Minibinder design review: Lentilactobacillus glycerol dehydrogenase

The target is glycerol dehydrogenase from Lentilactobacillus.

Target sequence: MLHGERVAYGNLVQLSLEKHFEEIQVLLKLYGTLKLPRSLKELGFKAPSEKLVHQIAAETVTPEKAIHLLPFKVTEPAVAEAISRLEEITDKYKTSVTINN

Starting binder: SEIEEIAVPLANDEANKKLYKLIEKKASKEGASEEAKKLLKTLLKRAKKNQKAIDKELKKEEK

Every structure here is modelled, and every effect on binding is a computational judgement of the predicted interface, not a measurement.

Candidate 1. The starting binder, the first template for comparison, receives p.Ile3Asn + p.Ala11Phe + p.Leu39Phe. Ile3, in helix 1, rests against target Leu52, Gln55 and Ile56; loop residue Ala11 grazes target Ile67; and Leu39, in helix 3, meets target Glu23, Val26 and Leu27. The predicted outcome for binding is a decline. The binder cannot be placed reliably. Asn3 may be too polar for its site, or either phenylalanine too bulky, but the effects cannot be separated.

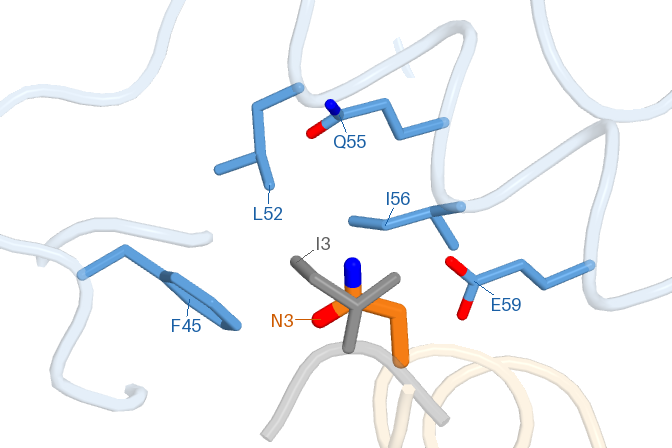
The p.Ile3Asn site near target Leu52, Gln55 and Ile56, with the old side chain gray, the new one orange and target residues blue. In every panel, a dashed line is a polar contact in that particular model; the description keeps to bonds found in a majority of the models.

Candidate 2. The substitution p.Asn50Arg replaces a helix 3 residue lying against target Leu70. Predicted binding is essentially unaffected. Arg50 keeps that contact and forms a salt bridge with target Glu18, perhaps earning only enough to pay for ordering and desolvating a long, charged side chain. The template stands.

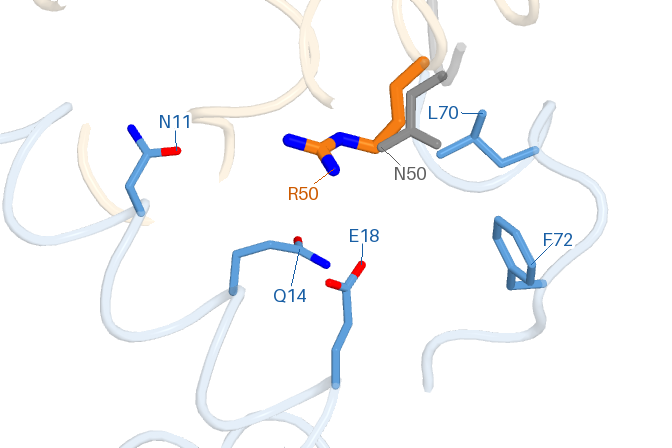
The p.Asn50Arg site with target Glu18, Leu70 and Phe72.

Candidate 3. In helix 1, p.Glu5Met removes a glutamate that lies along target Arg6 and forms a salt bridge with it. The computed outcome is no real change in binding. Met5 touches target His3 and Arg6, so nonpolar contact may compensate for the lost charge pair. It is not adopted.

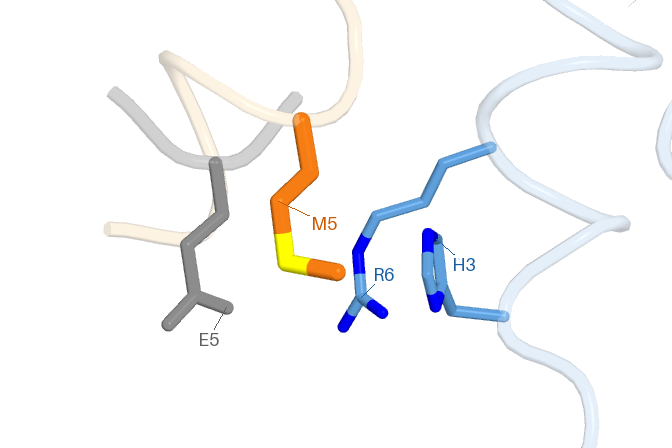
The p.Glu5Met site with target His3 and Arg6.

Candidate 4. Consider p.Ile23Arg, in helix 2, where isoleucine sits against target Leu34 and Leu36. It is predicted to worsen binding greatly, and no dependable binding arrangement emerges. The likely reason is that these leucines offer a charged group nothing in exchange for the water it must shed.

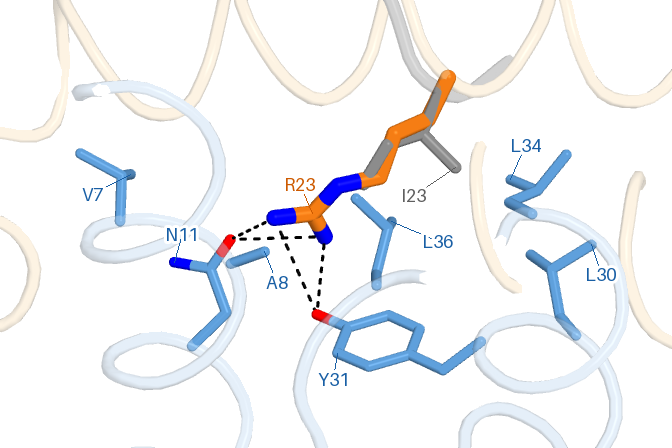
The p.Ile23Arg site with target Tyr31, Leu34 and Leu36.

Candidate 5. The p.Ile23Leu variant alters the same isoleucine beside target Leu34 and Leu36. Modelled in complex, it is seemingly a stronger binder, and it becomes the template. Leu23 only brushes target Tyr31, Leu34 and Leu36. Elsewhere, binder Leu10 reaches target Thr60 and binder Leu19 reaches target Asn11, while binder Asn50 and Ile54 lose target Leu70 and Ala66, respectively. The contacts do not clearly explain the gain; leucine's greater preference for helices may contribute.

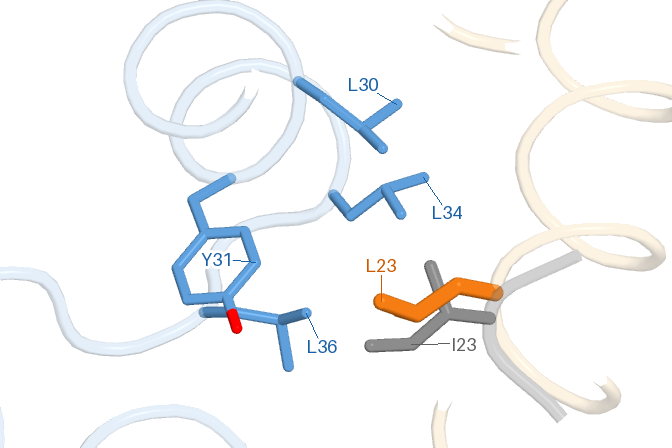
The p.Ile23Leu site with target Leu30, Tyr31, Leu34 and Leu36.

Candidate 6. In helix 3, p.Arg46Gln replaces an arginine that leans on target His20 and forms a salt bridge with target Glu23. As far as predicted binding goes, this is highly detrimental. Gln46, shorter and neutral, makes no lasting contact with the target. A new backbone hydrogen bond from binder Ala11 to target Gln14 apparently cannot make up for the lost charge pair.

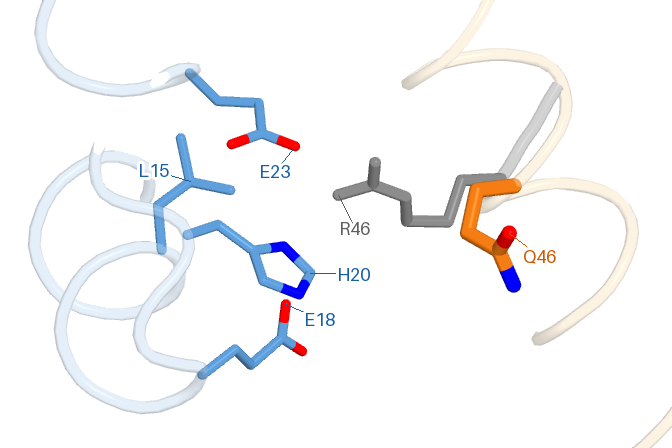
The p.Arg46Gln site with target Glu18, His20 and Glu23.

Candidate 7. The template receives p.Glu2Ser + p.Ala11Glu + p.Arg46Tyr. Glu2, in helix 1, skims target Arg6 and Phe45, Ala11 rests on target Ile67, and Arg46 engages target His20 and Glu23. The predicted outcome is a steep decline, with no trustworthy placement of the binder. Losing Arg46 could suffice, given candidate 6, but a carboxylate beside target Ile67 is also suspect.

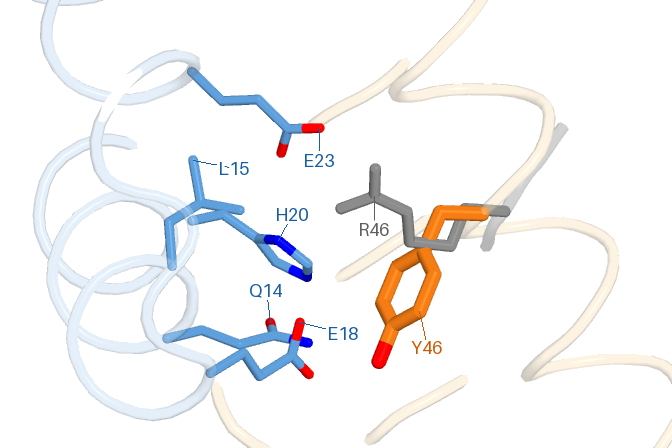
The p.Arg46Tyr site, with the variant superimposed on the template's pose, near target His20 and Glu23.

Candidate 8. The substitution p.Glu5Met returns on the Leu23 template, where Glu5 still pairs with target Arg6. Computed binding is about the same. Met5 stays against Arg6, while binder Glu30 and Asn50 pick up target Thr33 and Leu70, respectively. This salt bridge again looks dispensable, and the template is unchanged.

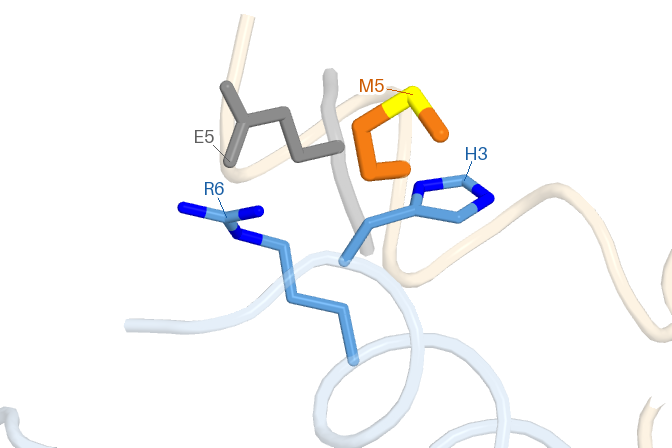
The p.Glu5Met site on the Leu23 template, with target His3 and Arg6.

Candidate 9. The substitution p.Asn50Arg also returns, now replacing an asparagine with no consistent target partner. The outcome is no real change in predicted binding. Arg50 again pairs with target Glu18 and touches target Leu70, which suggests that these contacts alone add little. The template stays.

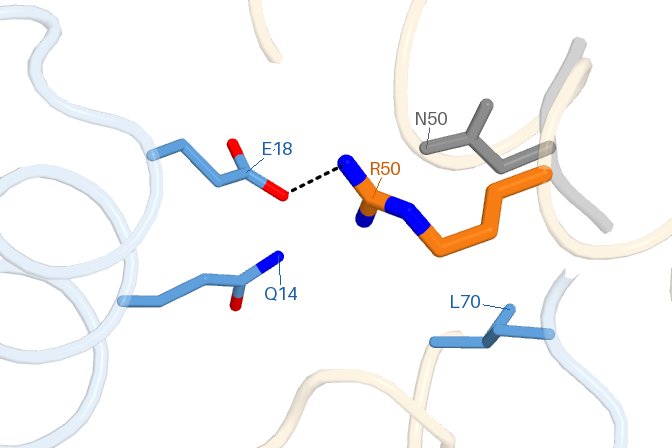
The p.Asn50Arg site with target Gln14, Glu18 and Leu70.

Candidate 10. Consider p.Ile6Leu + p.Leu19Val + p.Lys26Arg. Ile6, in helix 1, nestles among target Tyr9, Leu43, Phe45 and Ile56. In helix 2, Leu19 covers target Val7, Ala8 and Asn11, and Lys26 lies on target Leu34. The set tends to leave predicted binding alone and is not kept. Leu6 adds target Arg6, and Arg26 hydrogen-bonds to the backbone of target Leu34. The shorter Val19 no longer reaches target Asn11, which also loses its hydrogen bond with binder Tyr20. Small gains and losses may cancel.

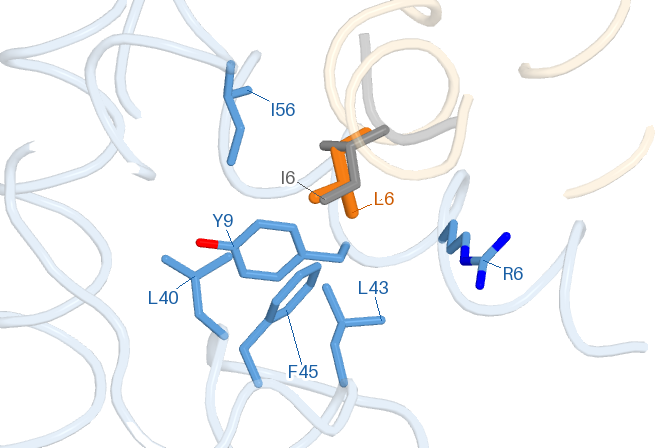
The p.Ile6Leu site with target Arg6, Tyr9, Leu43, Phe45 and Ile56.

Candidate 11. This variant carries p.Ile6Leu + p.Pro9Ala + p.Asn50Arg. Ile6 occupies the hydrophobic site just described, Pro9 in helix 1 touches target Val7, and Asn50 has no regular partner. In the model it is seemingly a stronger binder, and all three substitutions enter the template. Leu6 and Ala9 keep the old contacts and each add target Arg6, while Arg50 pairs with target Glu18 and meets Leu70 and Pro71. Alanine restores the backbone NH that proline lacks and may steady the helix. However, p.Pro9Ala is never tested alone, so the credit belongs to the combination.

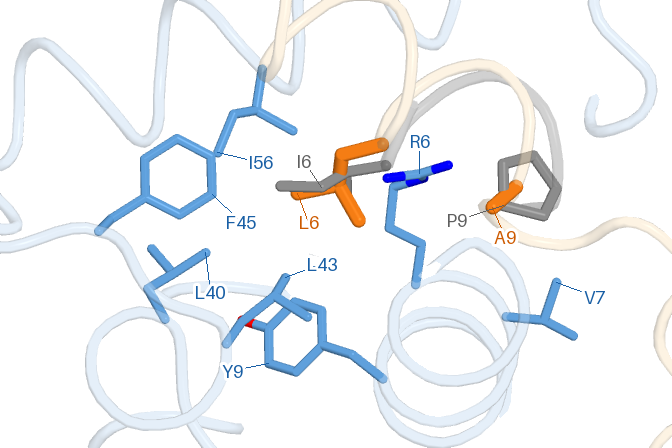
The p.Ile6Leu and p.Pro9Ala sites with target Arg6, Val7, Tyr9, Leu43, Phe45 and Ile56.

Candidate 12. With p.Arg46Met, the arginine paired with target Glu23 gives way to a long, uncharged side chain. For predicted binding, this is detrimental. Met46 lies against target Glu22, Glu23 and Val26, and binder Asn16 and Tyr20 gain hydrogen bonds, but binder Leu39 slips off target Glu23 and Leu27. Length without charge seems insufficient here.

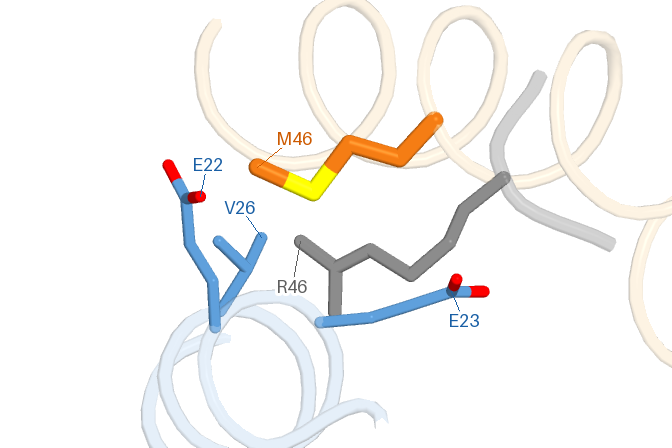
The p.Arg46Met site, with the template superimposed on the variant's pose, near target Glu22, Glu23 and Val26.

Candidate 13. The substitution p.Leu39Arg is made where helix 3 contacts target Glu23, Val26 and Leu27. The predicted outcome for binding is a large decline. Arg39 gains a salt bridge with Glu23 and keeps Val26 but gives up Leu27, and binder Leu6, Glu35 and Arg50 also lose contacts. A charge pair appears to be a poor trade for leucine's hydrophobic fit.

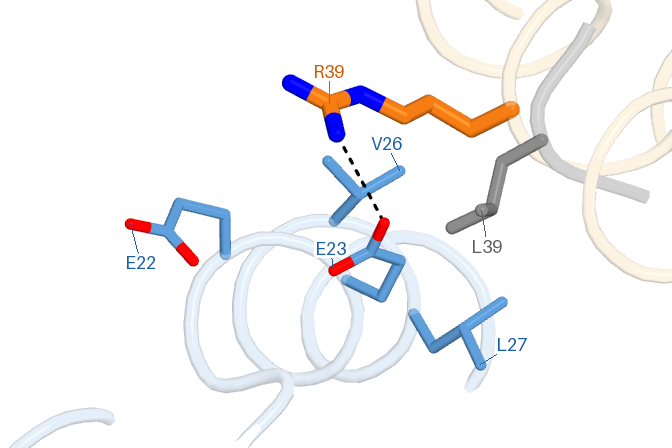
The p.Leu39Arg site with target Glu22, Glu23, Val26 and Leu27.

Candidate 14. The substitution p.Arg46His again alters the binder's salt-bridge partner for target Glu23. Predicted binding suffers. His46 finds no stable contact, and binder Arg50 lets go of target Glu18 and Leu70. Histidine is shorter and mostly uncharged at neutral pH, so it probably cannot hold this part of helix 3 against the target.

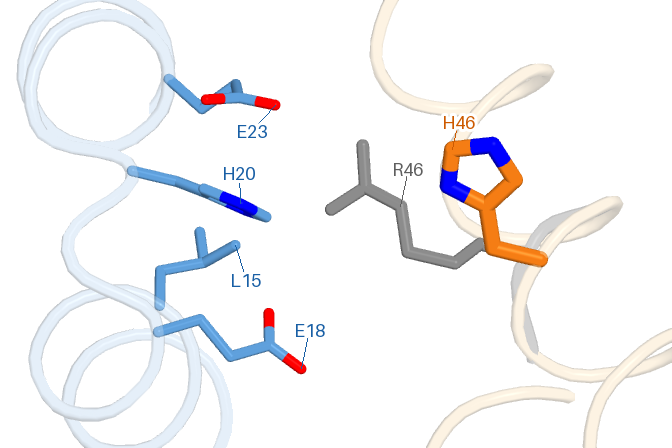
The p.Arg46His site with target Glu18, His20 and Glu23.

Candidate 15. Next is p.Ala32Gly + p.Glu35Phe + p.Leu43Phe. Loop residue Ala32 grazes target Leu30; in helix 3, Glu35 rests on target Val26, and Leu43 lightly meets target Leu15, Glu23 and Leu27. The computed outcome is a large loss of binding, and the binder's position becomes uncertain. The aromatic rings may crowd the interface, or glycine may loosen the loop; no single cause can be assigned.

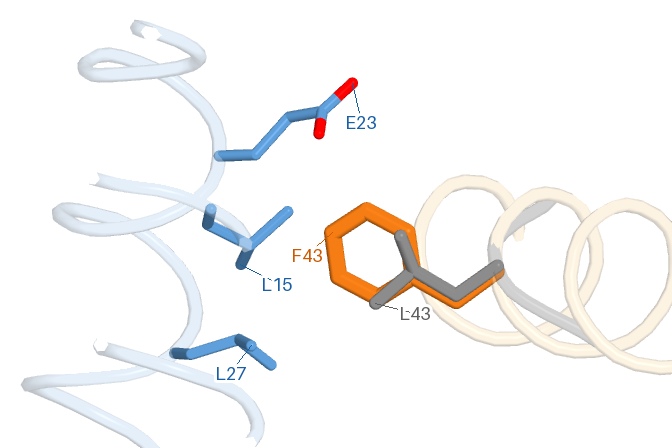
The p.Leu43Phe site with target Leu15, Glu23 and Leu27.

Candidate 16. Consider p.Ala15Glu, in helix 2, where alanine touches target Val7. It is predicted to leave binding much as it is. Glu15 keeps that contact and hydrogen-bonds to target His3, while binder Leu6 loses target Phe45. The site seems open enough to accept a charge without rewarding it, and the template keeps Ala15.

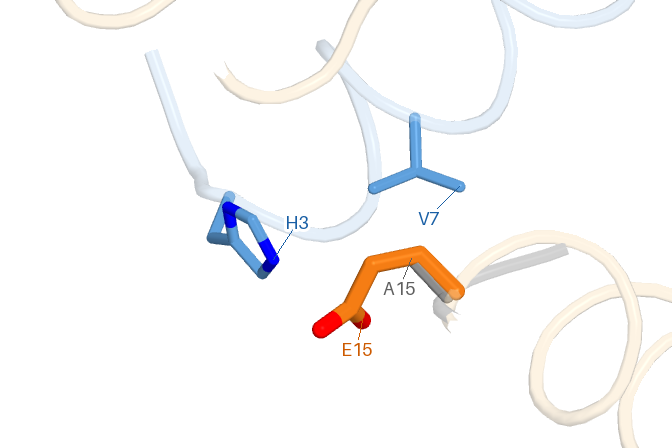
The p.Ala15Glu site with target His3 and Val7.

Candidate 17. The p.Ala11Phe variant enlarges the loop residue that now contacts target Gln14 and Ile67. Modelled in complex, it is seemingly a much stronger binder, and it becomes the template. Phe11 sits among target Val13, Gln14, Leu17, Thr60, Ile67, Leu70 and Val79, probably filling a largely hydrophobic pocket that alanine leaves vacant. Binder Arg46 also gains a hydrogen bond to target His20. The decline in candidate 1 therefore more likely stems from p.Ile3Asn or p.Leu39Phe, although that template differs.

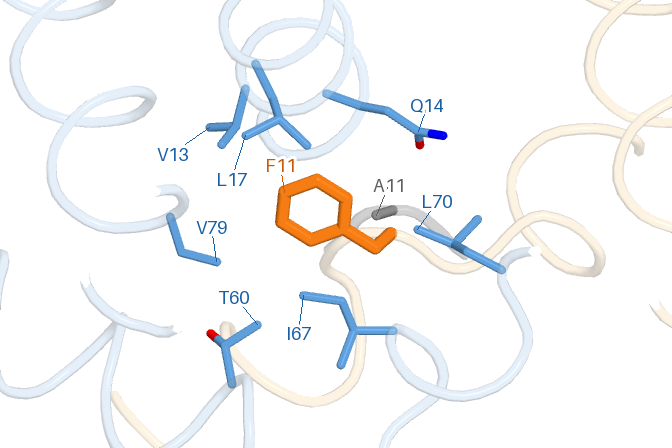
The p.Ala11Phe site with target Val13, Gln14, Leu17, Thr60, Ile67, Leu70 and Val79.

Candidate 17 is the best design overall. It carries p.Ile6Leu + p.Pro9Ala + p.Ala11Phe + p.Ile23Leu + p.Asn50Arg, has a confidently modelled interface, and is predicted to bind far better than the starting binder.

Final binder: SEIEELAVALFNDEANKKLYKLLEKKASKEGASEEAKKLLKTLLKRAKKRQKAIDKELKKEEK

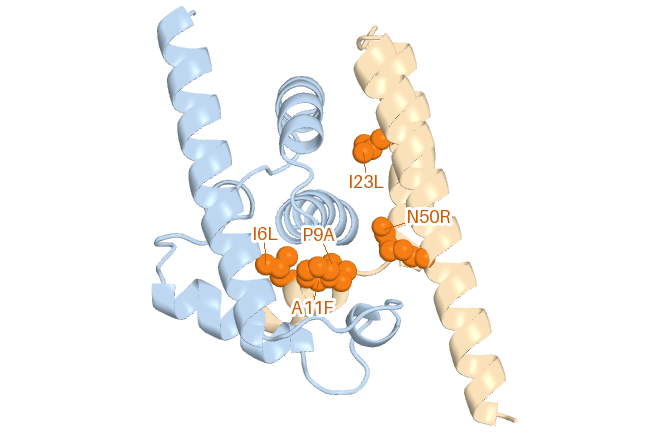
The final complex, with the target pale blue, the binder pale orange and side chains that differ from the start shown as orange spheres.

The predictions favor a binder that covers this target's hydrophobic patches and keeps one particular charge pair. Binder position 11 does best with phenylalanine, in the pocket lined by target Val13, Leu17, Ile67, Leu70 and Val79. Position 46 favors arginine, long and positive, opposite target Glu23 and His20; glutamine, methionine and histidine all fall short. Leucine is preferred at position 23, near target Leu34 and Leu36, and at position 39, against target Val26 and Leu27.

In helix 1, the favored design sets Ile3 against target Leu52 and Ile56, Leu6 against target Leu43 and Phe45, and alanine in place of Pro9, though these choices are tested only in combinations. Binder positions 5, 15 and 50 tolerate the alternatives tried, and gaining or losing a polar contact there changes little by itself. The predictions argue most clearly against removing Arg46 or placing arginine at position 23 or 39, even where it would gain a salt bridge.